# Nanobody mutations against a Mycobacterium kansasii monooxygenase family protein

The target is an antibiotic biosynthesis monooxygenase family protein from Mycobacterium kansasii.

Target sequence: MATLHIEHQISDIDTWLQAFSTFAPARKQAGVSETHVWQPDDDPHYVVIHLRFPTASAVSDFRTFLREHVWSTPEASPALVGTPTALVLNEVGHDSTT

Starting nanobody, numbered sequentially along the chain: QVQLVETGGGLVQAGGSLRLSCAASGNISTILEMGWFRQAPGKQRELVAAIFYNGGTKYADSVKGRFTISRDNTKGSVYLQMNSLKPEDTAVYYCAAVALERGGRFSDYWGRGTQVTVSS

Predicted starting complex, target first:
């Protein structure tokens, strides 16, 4: 299991959410099992996204697709502001004690 | 497994128009993006236009305002309307698709190309 961490500025959350939803079939096809989207408590023009994939190679492939095809295409990413941060995350620790 | 077939190439005089068509077959529901590339003799292959399944488009600067890409999602077809053609548009035009395969791999598919020749 591996996670794609994405964060970037946005011009408008409603526009961003609509564009994000149009790519839901692609996320499902890529094997994304969990999708989490957050905003900082005091910044409505910023998003943080976590996508959980079955493998690190699937994460890397999806990040490359986003960089080369989606984020480079303004009409496909209409609310994107600036350059996204995109990190391929592998778990190095886990603590499930309750 | 996607197959792409281009049609609509040919000879046209400068200032004329052509419409290229690309028919996709096979696992067309996996296609995320379709587009057109071109390659002139002695030149590198270059992007001309692309369209995402959500309708977003991208154009090379050299064709903006003259070329229009469109898509029929129900048929898995993409079209390139080429207007105000110039001799420098002369090239082999290739249909291309990006597909997301089972298991999360991205695959590129290419057509065999169609010749466009613009005479002065």
């Amino acid at each position: 299991m591996a996670t794609l961490h994405i964060e970037h500025q946005i011009s408008d959350i409603d526009t961003w959410l609509q564009a994000f939803s149009t790519f839901a079939p692609a996320r499902k096809q890529a094997g994304v099992s969990e999708t989490h989207v957050w905003q900082p408590d005091d910044d409505p023009h910023y998003v943080v996204i976590h996508l959980r994939f079955p493998t690190a190679s699937a994460v890397s492939d999806f990040r490359t697709f986003l960089r080369e095809h989606v984020w480079s295409t303004p009409e496909a990413s209409p609310a994107l502001v600036g350059t996204p941060t995109a990190l391929v995350l592998n778990e190095v620790g886990h603590d499930s004690t309750t | 497994q996607v197959q792409l077939v281009e049609t609509g190439g040919g000879l046209v005089q400068a200032g004329g128009s052509l419409r290229l068509s690309c028919a996709a077959s096979g696992n067309i529901s996996t296609i995320l993006e379709m587009g057109w590339f071109r390659q002139a003799p002695g030149k590198q292959r270059e992007l001309v236009a692309a369209i995402f399944y959500n309708g977003g488009t991208k154009y090379a600067d050299s064709v903006k305002g003259r070329f229009t890409i469109s898509r029929d999602n129900t048929k898995g077809s993409v079209y390139l309307q080429m207007n105000s053609l110039k001799p420098e548009d002369t090239a082999v035009y290739y249909c291309a698709a990006v597909a997301l395969e089972r298991g999360g791999r991205f695959s590129d598919y290419w057509g065999r190309g169609t010749q466009v020749t613009v005479s002065s």

All structures and binding effects described here are computed, and none has been measured.

## E33S, G56F, E101K and R102Y

The candidate carrying E33S, G56F, E101K and R102Y ranks lower than the parent sequence, which is the starting nanobody. In CDR1, E33 hydrogen-bonds to the target's H69, and serine is probably too short to do the same. The binder's G56 only grazes the target's E75 and A76, while its E101 and R102 brush the target's Q29. The candidate has no reliable binding model, so the cause is uncertain.

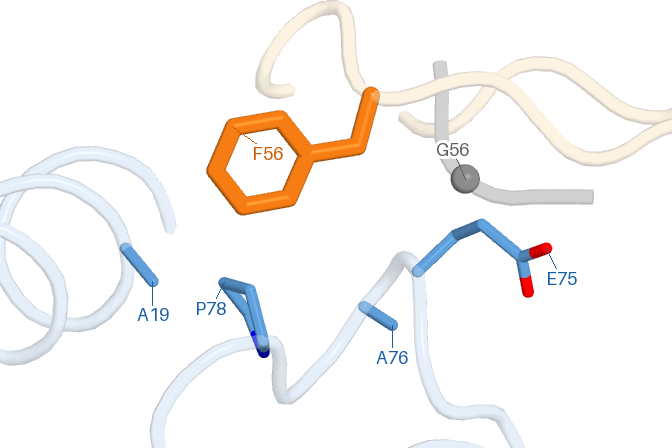
G56F near the target's A19, E75, A76 and P78, with the old side chain gray, the new one orange and target residues blue. Only one of the repeated predictions is pictured each time, with dashes for its possible hydrogen bonds; the text follows the consensus of the predictions, so the two can differ.

## E33Q, G56K, G104Y and F106Y

Together, E33Q, G56K, G104Y and F106Y are predicted to diminish binding. The mutations remove the charge from the binder residue facing the target's H69, replace two peripheral glycines with large residues, and add a hydroxyl to the CDR3 ring lying against the target's D61, F62 and F65. The new contacts cannot be assigned with confidence.

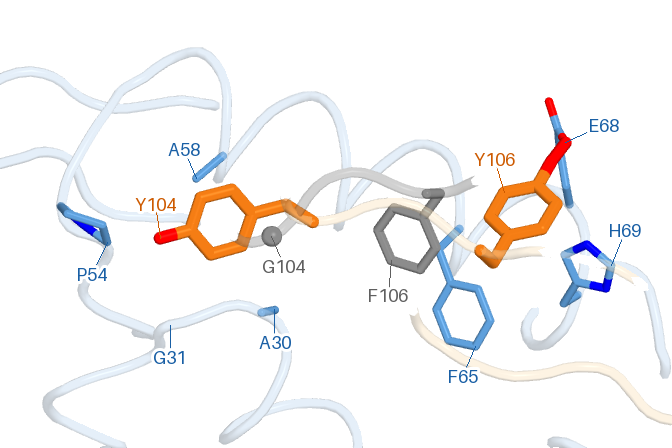
G104Y and F106Y with the target's A30, A58, F65, E68 and H69.

## L100V

L100V ranks about level with the parent sequence, which is kept. This CDR3 leucine rests against the target's A26, Q29 and A30, and its backbone hydrogen-bonds to Q29. Valine's placement is uncertain, but it is also hydrophobic and offers the same backbone groups, which may explain the tolerance.

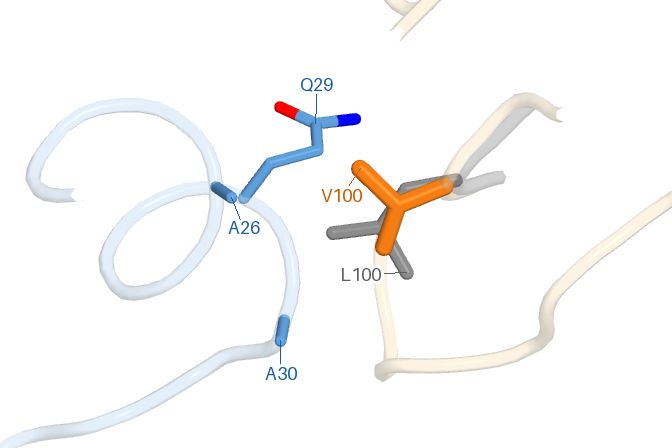
L100V beside the target's A26, Q29 and A30.

## T30S, E33R, V98R and L100V

With T30S, E33R, V98R and L100V, the candidate comes out behind in the prediction and lacks a dependable pose. The binder's T30 has only marginal contact with the target's Q29. The arginines are more drastic, reversing the charge opposite the target's H69 and replacing a hydrophobic contact with its F65. Since L100V is neutral alone, the other mutations are likelier causes.

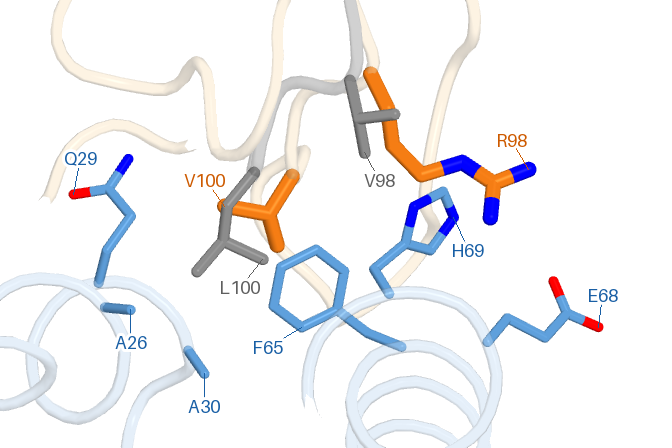
L100V and V98R laid onto the parent's pose, near the target's A26, Q29, A30, F65 and H69.

## G56S

G56S leaves predicted binding essentially unchanged and is not adopted. The CDR2 glycine sits at the fringe of the interface, by the target's E75 and A76. A small side chain seems acceptable there, although the model does not settle where it lies.

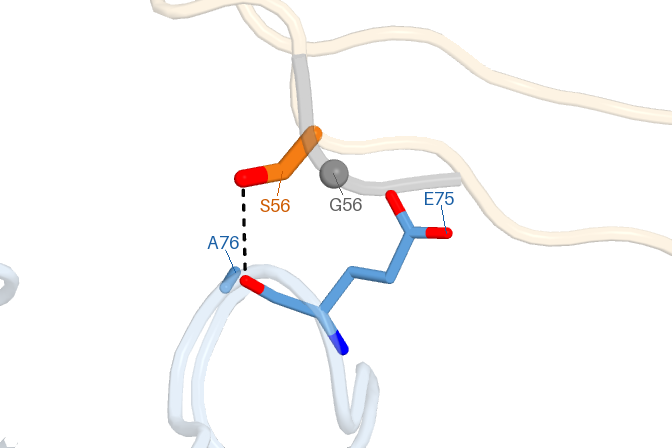
G56S next to the target's E75 and A76.

## Y53F

Y53F ranks roughly even with the parent sequence, so tyrosine stays. Both CDR2 rings lie against the target's T22 and F23. Phenylalanine gives up the hydrogen bond to the T22 backbone, and the binder's N54 loses contact with F23. In this pose, the ring appears to matter more than its hydroxyl.

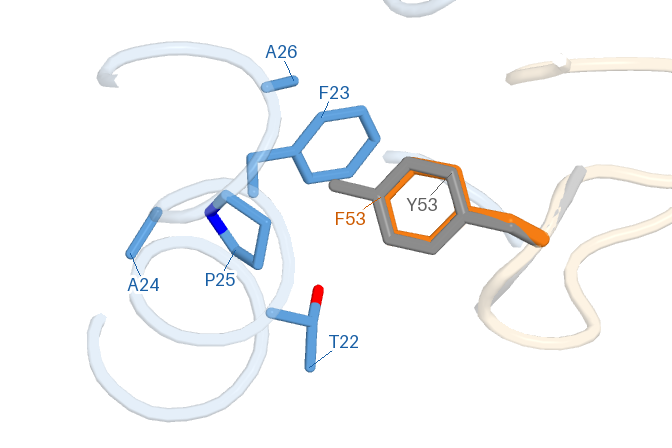
Y53F with the target's T22, F23, P25 and A26.

## L32F, N54P, V98R and L100V

Combining L32F, N54P, V98R and L100V makes no clear difference to the ranking, and the parent sequence stands. The binder's L32 touches the target's A26 and F65, while its N54 hydrogen-bonds to the target's T22 in a way that proline's side chain cannot. Gains and losses may cancel, but no trustworthy pose is available to show it.

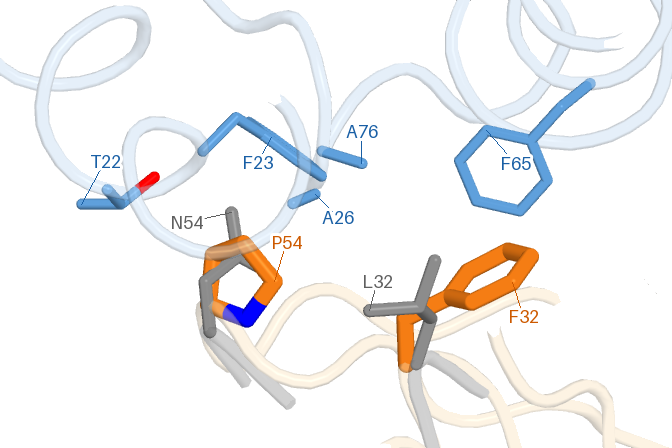
N54P and L32F laid onto the parent's pose, among the target's T22, F23, A26, F65 and A76.

## E33D and F106E

The pair E33D and F106E is predicted to diminish binding. Aspartate shortens the binder's reach toward the target's H69. Glutamate replaces a ring that contacts the target's F62 and F65, and could also repel its D61. These are inferences from the parent's contacts, since the candidate's own are unresolved.

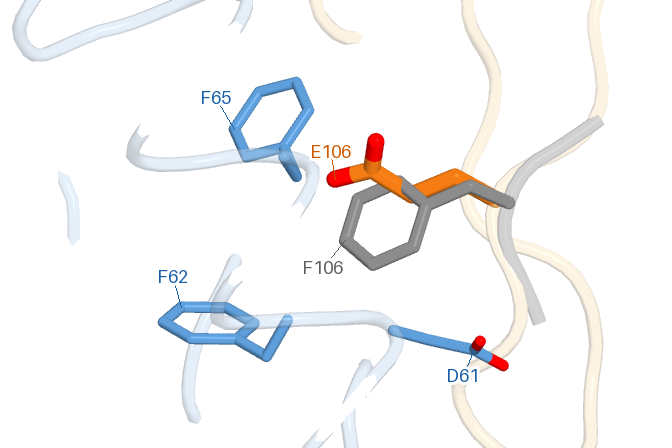
F106E laid onto the parent's pose, facing the target's D61, F62 and F65.

## T30S, G56D, L100F and G104L

T30S, G56D, L100F and G104L give a candidate that ranks lower. The aspartate brings negative charge near the target's E75, and both CDR3 mutations add bulk around the target's Q29 and A30. Repulsion or crowding is plausible, but the modelled complex is too uncertain to confirm either.

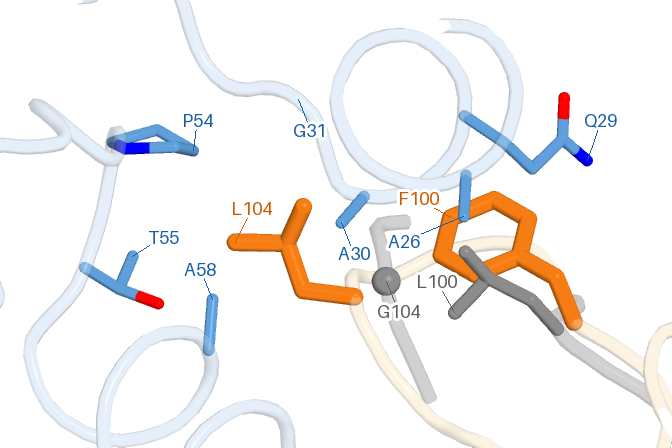
L100F and G104L near the target's A26, Q29, A30 and A58.

## N54Y, L100Y, G104S and F106M

The prediction puts N54Y, L100Y, G104S and F106M behind the parent sequence. The binder loses the amide that bonds to the target's T22 and the ring that meets its F62 and F65, and must fit a tyrosine against the helix bearing the target's A26 and A30. With no firm pose, these effects cannot be separated.

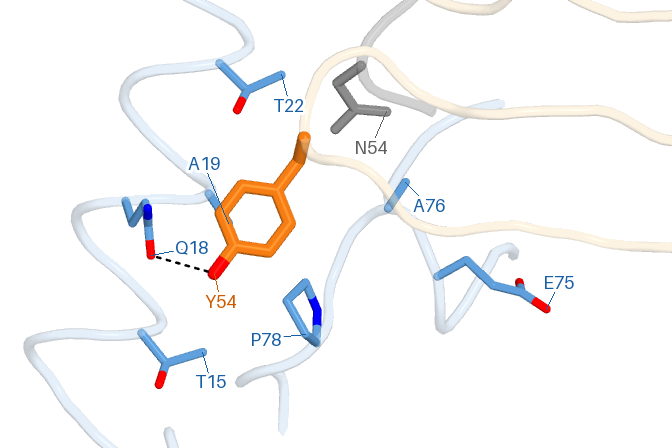
N54Y with the target's A19, T22, E75, A76 and P78.

## L32F

On its own, L32F is predicted to boost binding greatly, and this candidate becomes the parent sequence. The CDR1 leucine touches the target's A26 and F65. Phenylalanine keeps those contacts and extends to the target's F23 and V70, apparently filling a hydrophobic patch that leucine only partly covers.

The pose shifts as well. The binder's Y53 now touches the target's A76 and hydrogen-bonds to its backbone. The binder's F52 leaves the target's H69 and V70 and gains contact with E75, while the binder's E33 stops resting against H69. The same mutation shows no net benefit alongside N54P, V98R and L100V, so that combination seems to mask its effect.

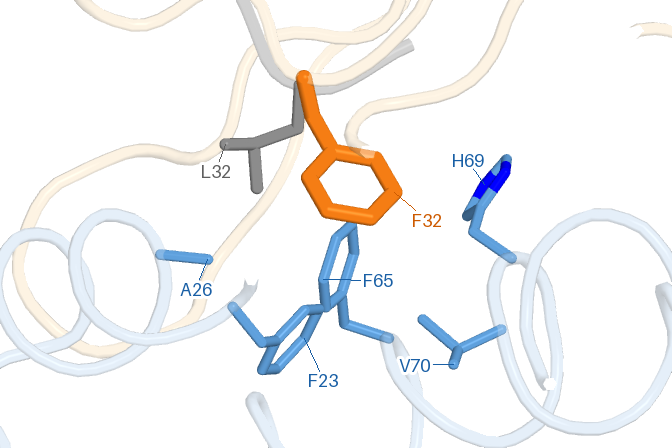
L32F among the target's F23, A26, F65, H69 and V70.

## E101L and F106Y

E101L with F106Y comes out ahead in the prediction, and both mutations pass into the parent sequence. In the shifted pose, the binder's F106 lies against the target's T64, F65 and H69. Tyrosine keeps F65 and H69, and trades T64 for contact and a hydrogen bond with the target's E68. Binder position 101 only skims the target's Q29 and A30 with either residue. The new bond is the more visible explanation, although neither mutation is tested alone.

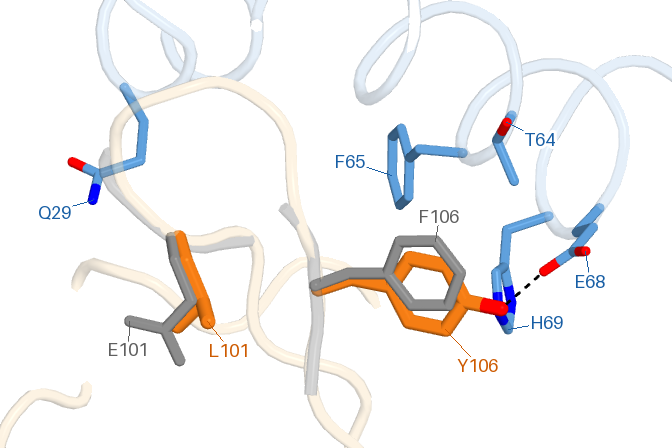
F106Y and E101L with the target's Q29, T64, F65, E68 and H69.

## F32L and N54D

F32L plus N54D ranks far lower and yields no reliable pose. The reversion removes the binder's ring from the target's F23, A26, F65 and V70, and probably explains much of the drop, given the effect of L32F alone. The binder's N54 now hydrogen-bonds to the backbone of the target's E75, and aspartate lacks the amide donor suited to that role.

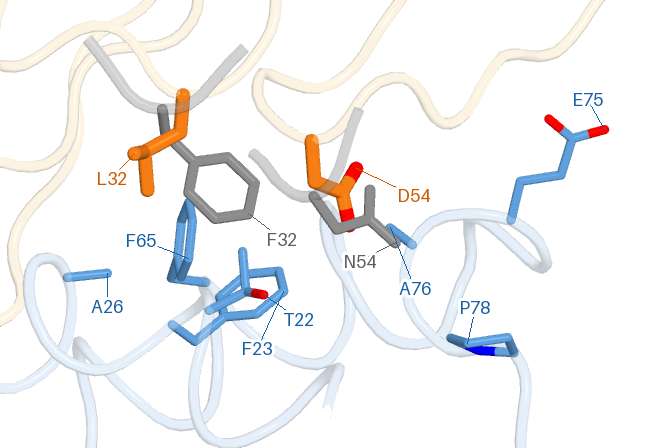
F32L and N54D near the target's F23, A26, F65, E75 and A76.

## V98I, L100V, Y106F and S107G

A large loss of binding is predicted for V98I, L100V, Y106F and S107G, all in CDR3. Y106F removes the hydroxyl that bonds to the target's E68. V98I adds bulk against the target's H69, and L100V shortens a side chain touching its A26, Q29, F62 and F65. The binder's S107 has no stable target contact, though glycine could loosen the loop. The candidate's pose is unresolved, leaving the main cause open.

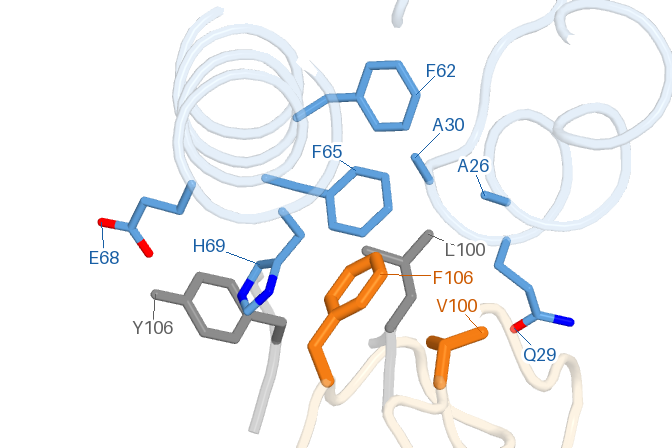
Y106F and L100V with the target's A26, Q29, F62, F65, E68 and H69.

## Y53F, A99L, L101E and Y106F

The candidate with Y53F, A99L, L101E and Y106F falls far behind in the prediction. It undoes the E101L and F106Y pair, enlarges a binder residue with no lasting target contact, and removes the Y53 hydroxyl. Losing hydrogen bonds to both the target's E68 and its A76 backbone could explain the drop, though no dependable model confirms this. The earlier neutral result for Y53F belongs to a different pose and may no longer apply.

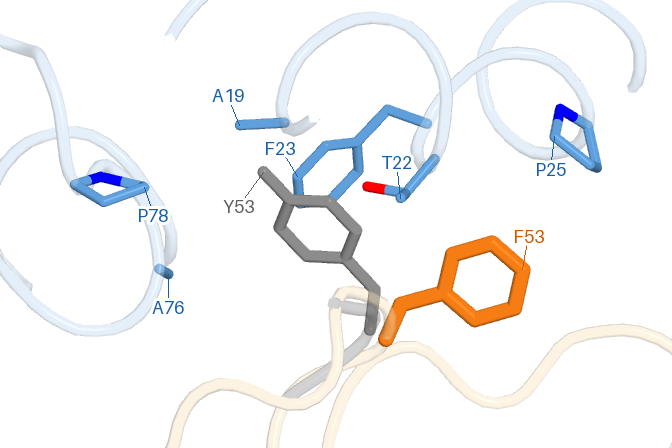
Y53F near the target's A19, T22, F23 and A76.

## T57I, A99L, L100V and G103K

T57I, A99L, L100V and G103K together rank higher, and all are carried into the parent sequence. The binder's V100 keeps leucine's contacts with the target's A26 and F65, giving up F62 and Q29, backbone bond included, for F23 and A30. The binder's K103 retains glycine's backbone hydrogen bond to the target's A30. Its I57 still only grazes the target's E75, and its L99 makes no stable contact.

Elsewhere, the binder's G104 gains a backbone bond to the target's A30, its T30 meets the target's Q29, and its F32 reaches the target's A76. The binder's Y106 loses close packing with the target's E68 but keeps the hydrogen bond. CDR3 may be better seated overall, though no single mutation can take the credit.

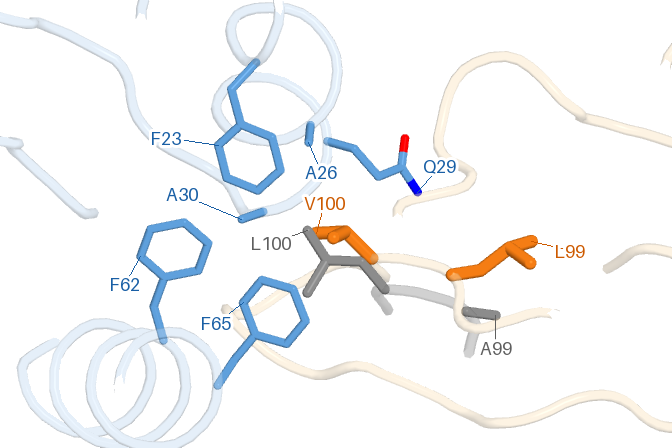
L100V and A99L with the target's F23, A26, Q29, A30, F62 and F65.

## Y53H

Y53H is predicted to diminish binding sharply. The binder's tyrosine covers the target's T22, F23 and A76 and hydrogen-bonds to the A76 backbone. Histidine has no well-defined placement, but being shorter and more polar, it probably cannot provide both the packing and the bond.

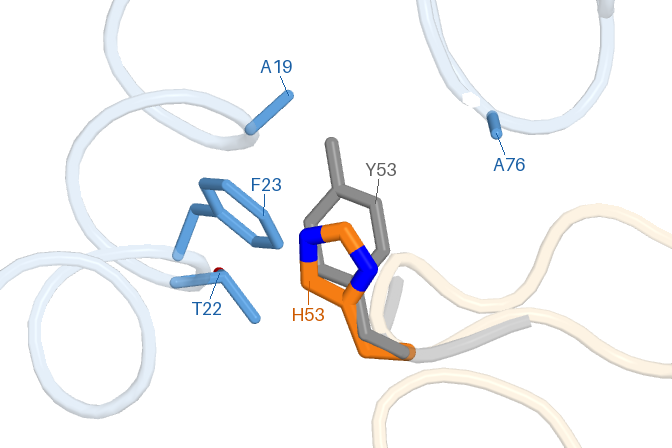
Y53H laid onto the parent's pose, beside the target's A19, T22, F23 and A76.

## N54Q and I57E

N54Q with I57E ranks about the same as the parent sequence, which is retained. Glutamine preserves the hydrogen bond to the backbone of the target's E75 and adds contacts with its A19, T22 and A76. Binder position 57 remains at the margin near E75. The added contacts bring no net predicted gain, either because they matter little or because the new negative charge offsets them.

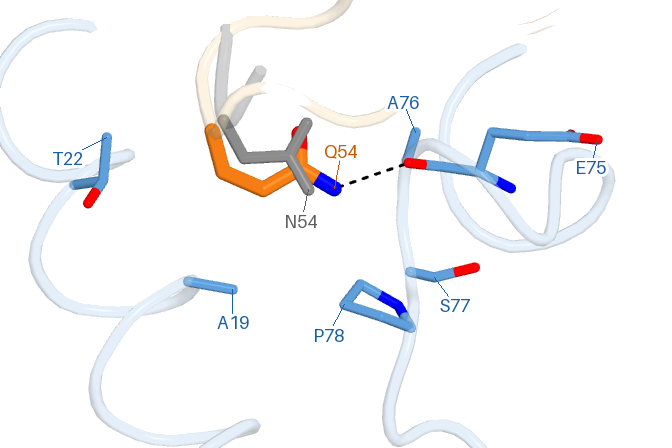
N54Q with the target's A19, T22, E75 and A76.

## The best design and what the target favors

The best design carries L32F, T57I, A99L, L100V, E101L, G103K and F106Y. It ranks far higher than the starting nanobody, and its interface is predicted with confidence.

Final sequence: QVQLVETGGGLVQAGGSLRLSCAASGNISTIFEMGWFRQAPGKQRELVAAIFYNGGIKYADSVKGRFTISRDNTKGSVYLQMNSLKPEDTAVYYCAAVLVLRKGRYSDYWGRGTQVTVSS

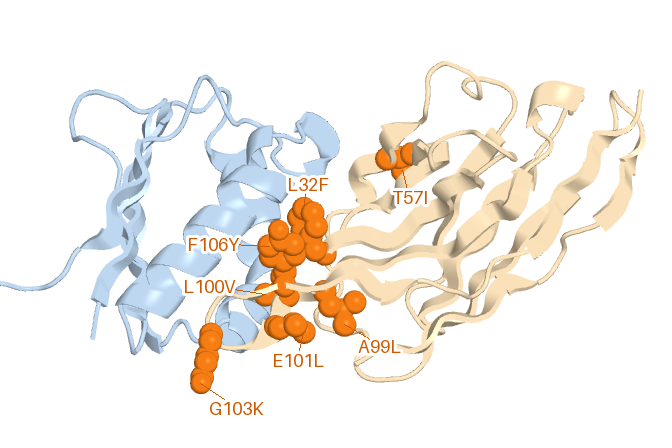
The final complex, with the target pale blue, the binder pale orange and side chains that differ from the start shown as orange spheres.

The predictions most clearly favor phenylalanine at binder position 32, where it contacts the target's F23, F65, H69, V70 and A76. Compact hydrophobic residues flank it in the best design, with the binder's V98 against the target's H69 and its V100 against the target's F23, A26, A30 and F65.

Around this core, the favored side chains combine packing with hydrogen bonding. Tyrosine at binder position 53 covers the target's T22 and F23 and bonds to its A76 backbone, while tyrosine at 106 covers the target's F65 and H69 and bonds to its E68. An amide at binder position 54, asparagine or glutamine, reaches the backbone of the target's E75.

Other modelled contacts are not tested by mutations in the final pose. The binder's F52 lies against the target's T73, E75 and A76, its R105 forms a salt bridge with the target's D61, and its backbone at 103 and 104 bonds to the target's A30.

The predictions argue against histidine at binder position 53 and against returning to leucine at 32. With less certainty, because the evidence comes from combined mutations, they also disfavor losing the hydroxyl or ring at 106, placing aspartate at 54, putting aromatic bulk at 100, and replacing E33 or G104.